# A minibinder against the DPH-type MB domain of Dph4

A tyrosine, set on a strand one residue from the end of the chain, stood out in a site otherwise rich in acidic side chains. It belonged to the target, the DPH-type MB domain of diphthamide biosynthesis protein 4 from Yarrowia lipolytica.

Target sequence: VFDLTELEEREDADGMFSWYKPCRCGEAGGYVLTEEHLENNEKYYEGVDVQFHEIVVQCGTCSLWITVQYG

Starting minibinder: MSEEERFDEARRSNIAYLKRALAEGRGASSALYRFLRLIRDASASQLERVVRDLERIEREIDIEALRDPSQRKAFNSILRMARRRLERKRS

Co-folded model of the target and the binder:
């Protein structure tokens, strides 16, 4: 499990942020998490009182996955 | 309550949350998404108030001296996001 702040933050041309983590398969931007991914994931936490939220991110090149925790 | 009042209430709440997290040495990463949501559709004047509050925290708390690197990174990300969004609204 990784915290969102452990991923590399990048800003696109529109000012939207994304978070990246290299995959052990060799893909430098293998795991990508966007603002839209976070917003959509929040729907599963409506009415749920937990300290941290989690999202599963799959590598775009291979089938490996990670869990990213955020608040 | 007006939209401006609702925004300012959320802003103050998120700032208080962030200050507590920094003081406790944990939980600042939890504030990142709270601020992302706050600033997503904010106007330039609303963003100016957010950036002003964050810069005040930076002056009051030695961010680079924080023991936990994740706390430093979280604060720097929040401030960077707010500043970049404001820059785009002004241009």
């Amino acid at each position: 499990v990784f915290d969102l702040t452990e991923l590399e933050e990048r800003e696109d041309a529109d000012g939207m942020f994304s978070w990246y983590k290299p995959c052990r398969c060799g893909e430098a931007g293998g795991y990508v998490l966007t603002e839209e991914h976070l917003e959509n994931n929040e729907k599963y936490y409506e009415g749920v009182d937990v300290q941290f939220h989690e999202i599963v991110v799959q590598c775009g090149t291979c089938s490996l996955w990670i869990t990213v925790q955020y608040g | 309550m007006s939209e401006e009042e609702r925004f300012d209430e959320a802003r103050r709440s998120n700032i208080a949350y962030l200050k507590r997290a920094l003081a406790e040495g944990r939980g600042a990463s939890s504030a990142l998404y709270r601020f992302l949501r706050l600033i997503r559709d904010a106007s330039a004047s609303q963003l100016e108030r957010v950036v002003r509050d964050l810069e005040r925290i930076e002056r009051e708390i030695d961010i680079e001296a924080l023991r936990d690197p994740s706390q430093r990174k979280a604060f720097n990300s929040i401030l960077r996001m707010a500043r970049r969004r404001l820059e785009r609204k002004r241009s």

Structures and outcomes alike came from computation, and none was measured by experiment. Each trial made one or more swaps in the baseline, the best design up to that point.

## Helix 2 and the target's helical face

Trial 1 combined K19R with Y33W, and the modelled interface improved. The starting binder had not docked convincingly, but now Trp33, on helix 2, lay against the target's Leu38, Glu39, Glu42 and Tyr70 and hydrogen-bonded to Glu42. Arg19, on binder helix 1, made no lasting contact. The broad indole, which offers both a nonpolar face and a hydrogen-bond donor, was the likelier contributor, although the swaps were not separated. Both entered the baseline.

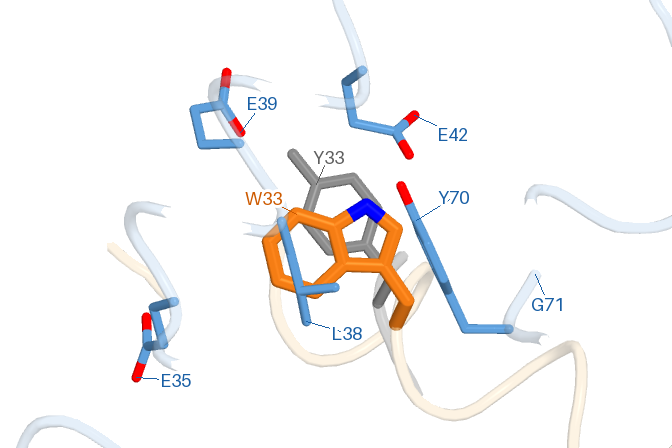
Y33W, with the old side chain in gray, the new one in orange, and target residues including Leu38, Glu42 and Tyr70 in blue. Dashes in these pictures mark polar contacts in a single prediction; the discussion ignores those that don't recur across predictions.

## Around the ends of the target chain

Trial 2 paired S29Y with R84S and left the modelled interface essentially unchanged. On binder helix 2, Ser29 had hydrogen-bonded to the target's Asp3, whereas the tyrosine rested on Leu4, Thr5 and Gly71. On helix 4, position 84 exchanged a salt bridge with target Glu11 for a hydrogen bond. Other contacts came and went, perhaps cancelling out, and neither swap was kept.

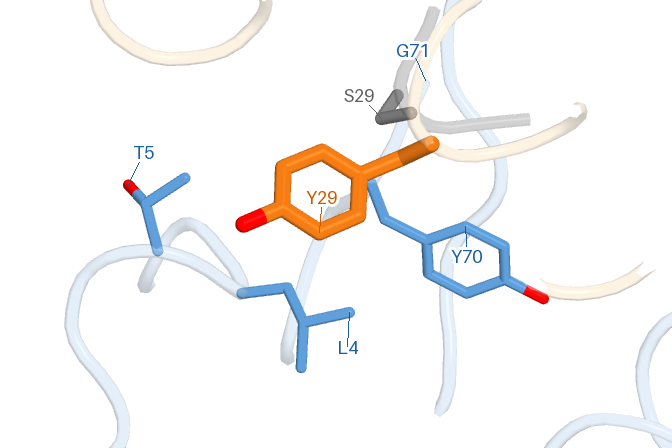
S29Y near target Leu4, Thr5, Tyr70 and Gly71, with the old binder laid onto the new pose.

With R26L and K73V in trial 3, the modelled interface held about level. The binder's loop position 26 had no persistent partner in either form. On helix 4, Lys73 had hydrogen-bonded to the backbone of target Thr5, and valine packed against that residue instead. A salt bridge from binder Arg37 to target Glu42 also disappeared. The baseline stood.

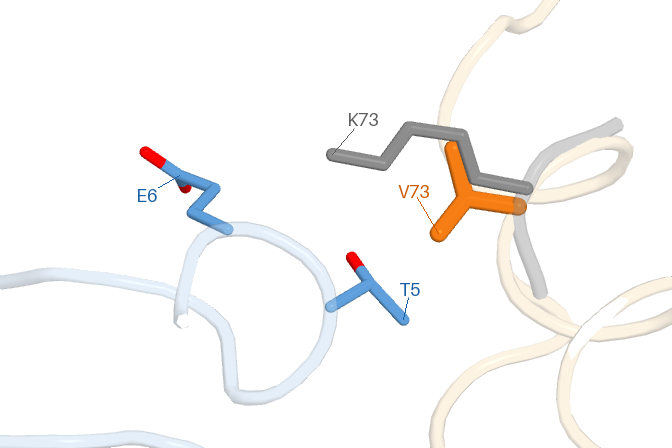
K73V beside target Thr5 and Glu6.

Trial 4 brought together S29Y, L32Q, R37K and R84S, and the modelled interface improved. This time Tyr29 replaced serine's hydrogen bond to target Asp3 with packing against Asp3, Phe52 and Gln69 and a hydrogen bond to Gln69. Along helix 2, Gln32 touched target Leu4 as leucine had, while Lys37 only grazed Glu42, giving up arginine's salt bridges to target Glu39 and Glu42. Ser84 again traded a salt bridge for a hydrogen bond to target Glu11.

Binder Tyr17 and Leu36 also reached target Gln51 and Phe17, respectively. Comparison with trial 2 suggested that L32Q, R37K or both let the binder settle differently. All four swaps were carried forward.

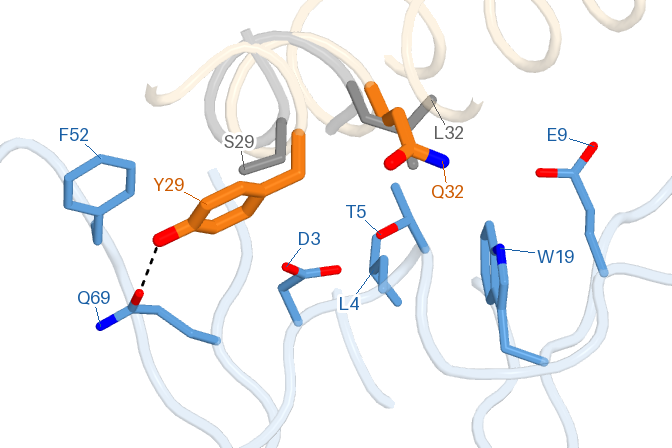
S29Y and L32Q among target residues including Asp3, Leu4, Phe52 and Gln69.

After S70H and K73L in trial 5, the modelled interface deteriorated. On helix 4, Ser70 had hydrogen-bonded to target Asp3; histidine bonded to Thr5 instead and leaned on Glu6. Leu73 preserved lysine's packing against target Thr5. Although binder Trp33 gained hydrogen bonds, Tyr29 lost its hold on target Gln69 and Tyr17 its bond to target Gln51. The bulkier histidine may have shifted the binder, but it was not tested alone. Both swaps were dropped.

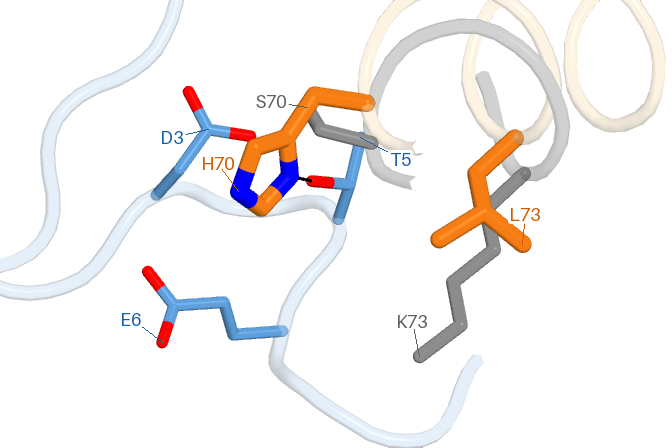
S70H and K73L beside target Asp3, Thr5 and Glu6.

In trial 6, Y29N and Q32I together improved the modelled interface. Binder Asn29 retained only the packing against target Asp3, and the bond from Tyr17 to target Gln51 lapsed. Ile32 met target Leu4 just as glutamine had, but a branched hydrocarbon plausibly suited that leucine better than a polar amide. The pair joined the baseline.

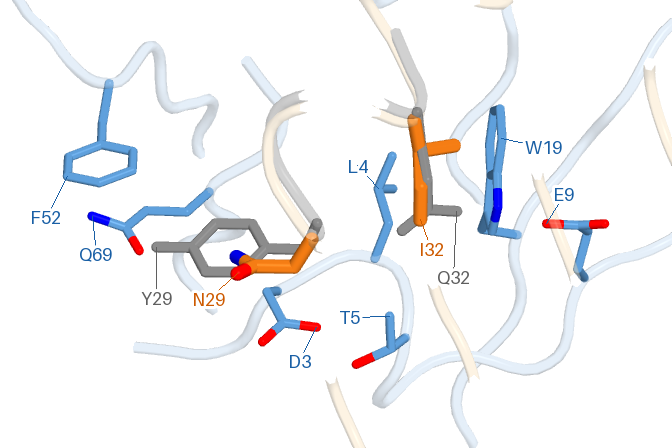
Y29N and Q32I with target residues including Asp3, Leu4, Trp19 and Gln69.

## The acidic loop and the helical face

Trial 7 introduced R85H and R88Y, and the modelled interface deteriorated sharply. On helix 4, Arg85 had hydrogen-bonded to the backbone of target Gly15. Binder Arg88 had formed a salt bridge with target Glu11, bonded to the backbones of Asp12 and Ala13, and rested on Gly15. The variant could not be placed reliably, probably because the rings lacked arginine's charge and flexible reach. It was discarded.

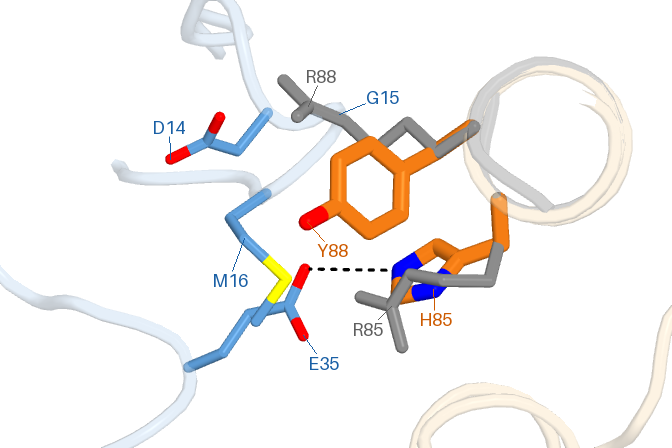
R88Y and R85H near target Asp14, Gly15, Met16 and Glu35, with the old binder laid onto the new pose.

Under the single swap W33S in trial 8, the modelled interface deteriorated greatly. Binder Trp33 had covered target Leu38, Glu39, Glu42 and Tyr70, and with serine no dependable docking remained. A small hydroxyl side chain presumably could not span that patch, which supported reading the indole as an anchor. The tryptophan stayed.

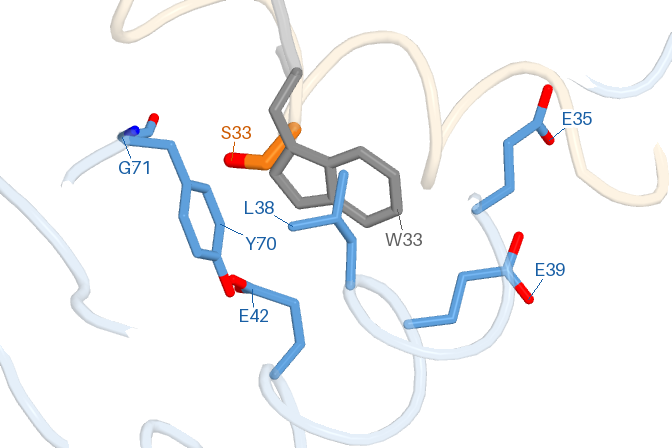
W33S facing target residues including Leu38, Glu39, Glu42 and Tyr70.

Trial 9 tested R88F alone, and the modelled interface deteriorated. Phenylalanine lay against target Asp14 in place of arginine's polar network with Glu11, Asp12 and Ala13, and binder Leu36 parted from target Phe17. A loop presenting carboxylates and backbone carbonyls seemed to need a charged donor more than a nonpolar ring. Arg88 was retained.

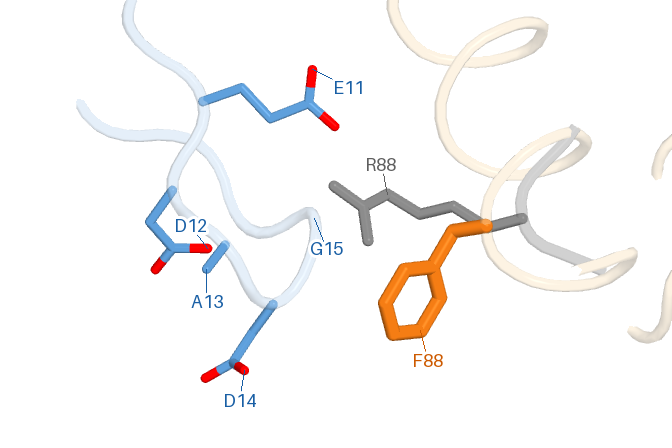
R88F beside the target stretch from Glu11 to Gly15.

## Along helix 2

N29Y, in trial 10, improved the modelled interface slightly. Binder Asn29 had touched only target Asp3; tyrosine kept that contact and reached Gln69, packing against it and forming a hydrogen bond. The longer reach probably explained the small gain, and the swap was adopted. This baseline differed from that of trial 4 only by Q32I, which pointed to isoleucine as the useful change in trial 6.

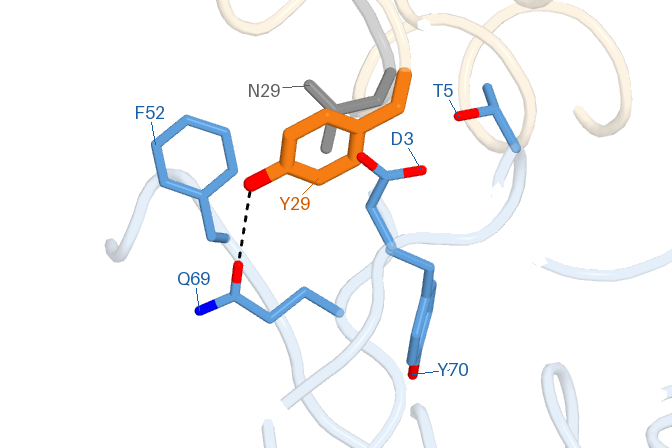
N29Y with target residues including Asp3, Phe52 and Gln69.

Trial 11 made the swap R40N, and the modelled interface deteriorated severely. Binder Arg40 had formed salt bridges with Glu35 and Glu39 on the target's helical face. With asparagine, which is neutral and probably too short to reach those carboxylates, the binder found no credible placement. The baseline kept its arginine.

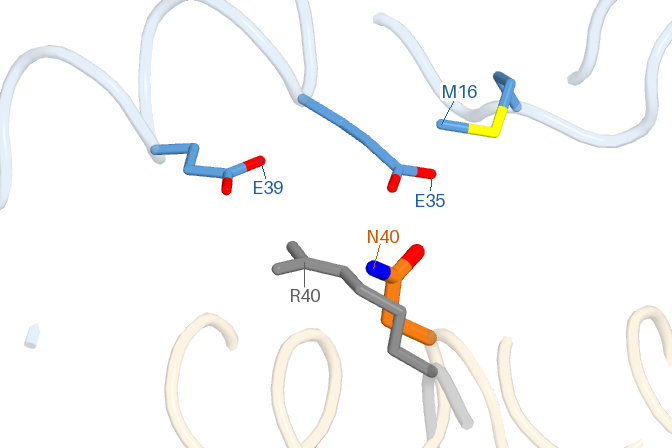
R40N opposite target Met16, Glu35 and Glu39.

When trial 12 combined I32Q with E60S, the modelled interface deteriorated steeply. Binder position 32 still touched target Leu4, and position 60, on helix 3, had no stable contact before or after. Binder Tyr17 gained packing against target Gln51, but Ser70 lost its hydrogen bonds to target Asp3 and Thr5. An amide beside Leu4 may have unsettled that segment. Neither swap was kept.

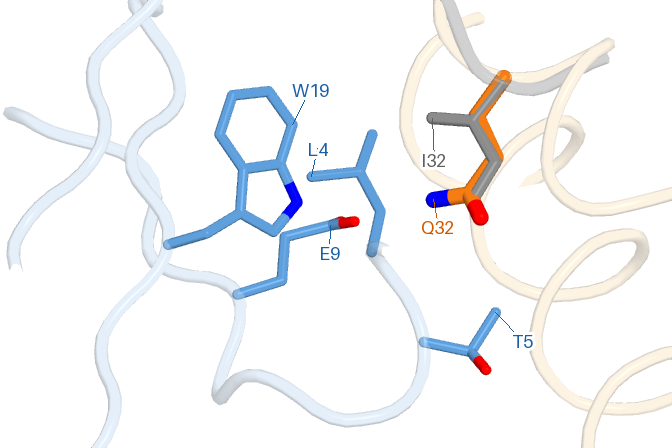
I32Q near target Leu4, Thr5, Glu9 and Trp19.

Trial 13 paired I32Q with E3A, and again the modelled interface deteriorated. Position 3, on binder helix 1, engaged nothing consistently in either form, and Gln32 maintained contact with target Leu4. Binder Arg85 gained a salt bridge to target Glu35, but Leu36 left target Phe17 and Ser70 lost the same bonds as before. The repetition implicated the shared glutamine, although the contacts did not explain why trial 12 fared worse. The baseline was unchanged.

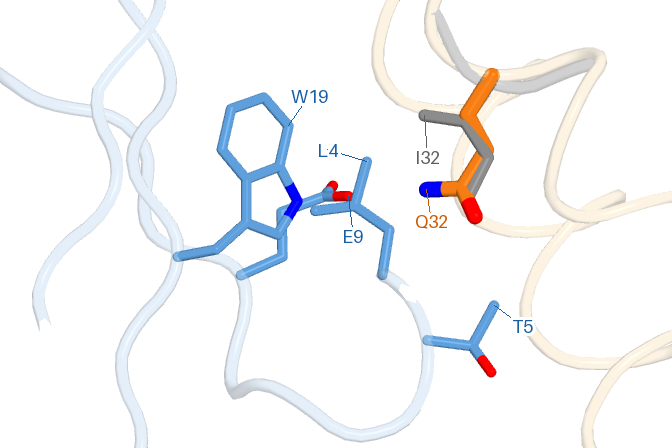
I32Q with target Leu4, Thr5, Glu9 and Trp19 around it.

## The rim near target Asp3

Trial 14 applied Y29L, S70N, S84K and R88L, and the modelled interface deteriorated drastically. The replaced binder residues had supplied polar contacts across the target: Tyr29 to Gln69, Ser70 to Asp3 and Thr5, Ser84 to Glu11, and Arg88 to Glu11 and the adjoining backbone. No trustworthy arrangement emerged without them. Losing Arg88 probably contributed, given trial 9, but the effects could not be separated. The set was rejected.

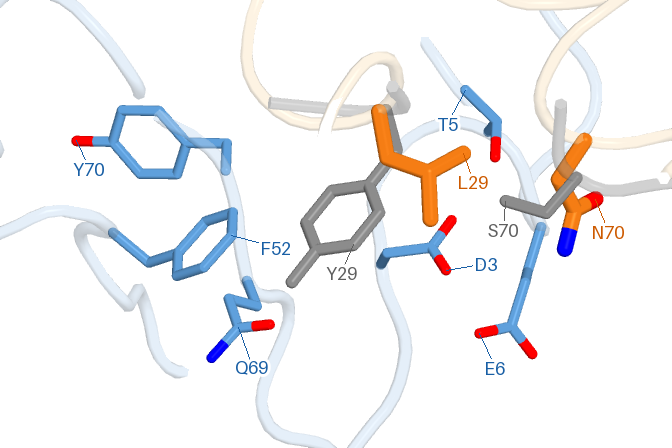
Y29L and S70N near target residues including Asp3, Thr5 and Gln69.

With Y29S, I32L, R34N and D53E in trial 15, the modelled interface deteriorated heavily. Binder Ser29 hydrogen-bonded to target Asp3 and touched Tyr70, but lacked tyrosine's contact with Gln69. Leu32 still met target Leu4. Asn34 lost arginine's faint contact with target Gln51, and position 53, on helix 3, remained unengaged.

Among other shifts, binder Trp33 exchanged target Glu42 for Glu35, and Ser70 lost its bond to target Asp3. New hydrogen bonds to the target backbone apparently did not compensate. No single swap could be blamed, and none was kept.

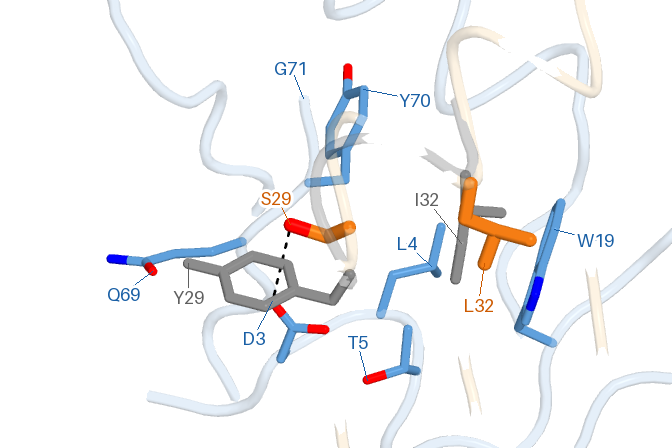
Y29S and I32L among target residues including Asp3, Leu4, Gln69 and Tyr70.

## The whole interface

The best design was the baseline from trial 10, carrying K19R, S29Y, L32I, Y33W, R37K and R84S. Its modelled interface had improved greatly over the start and was predicted with moderate confidence.

Final sequence: MSEEERFDEARRSNIAYLRRALAEGRGAYSAIWRFLKLIRDASASQLERVVRDLERIEREIDIEALRDPSQRKAFNSILRMARSRLERKRS

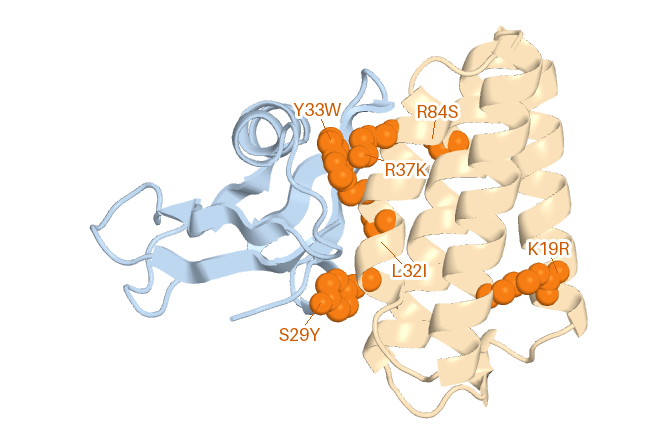
The final complex, with the target in pale blue, the binder in pale orange, and side chains that differ from the start as orange spheres.

The predictions favored a binder that engaged through helices 2 and 4. On helix 2, they called for a large aromatic, Trp33, against target Leu38 and Tyr70, and a long cation, Arg40, facing target Glu35 and Glu39. They also preferred a nonpolar Ile32 beside target Leu4 and, slightly, a Tyr29 able to reach target Gln69.

On helix 4, they favored Arg88 at target Glu11 and the adjoining loop. Arg85 and a small hydroxyl at position 70 had support only from combined swaps. Binder Leu36 and Met81 covered target Phe17, and Ser77 and Arg80 engaged target Glu9, but these positions were never varied.

The changes to avoid, by these predictions, were shrinking the binder's Trp33, replacing Arg40 or Arg88 with neutral side chains, and exchanging Ile32 for a polar amide.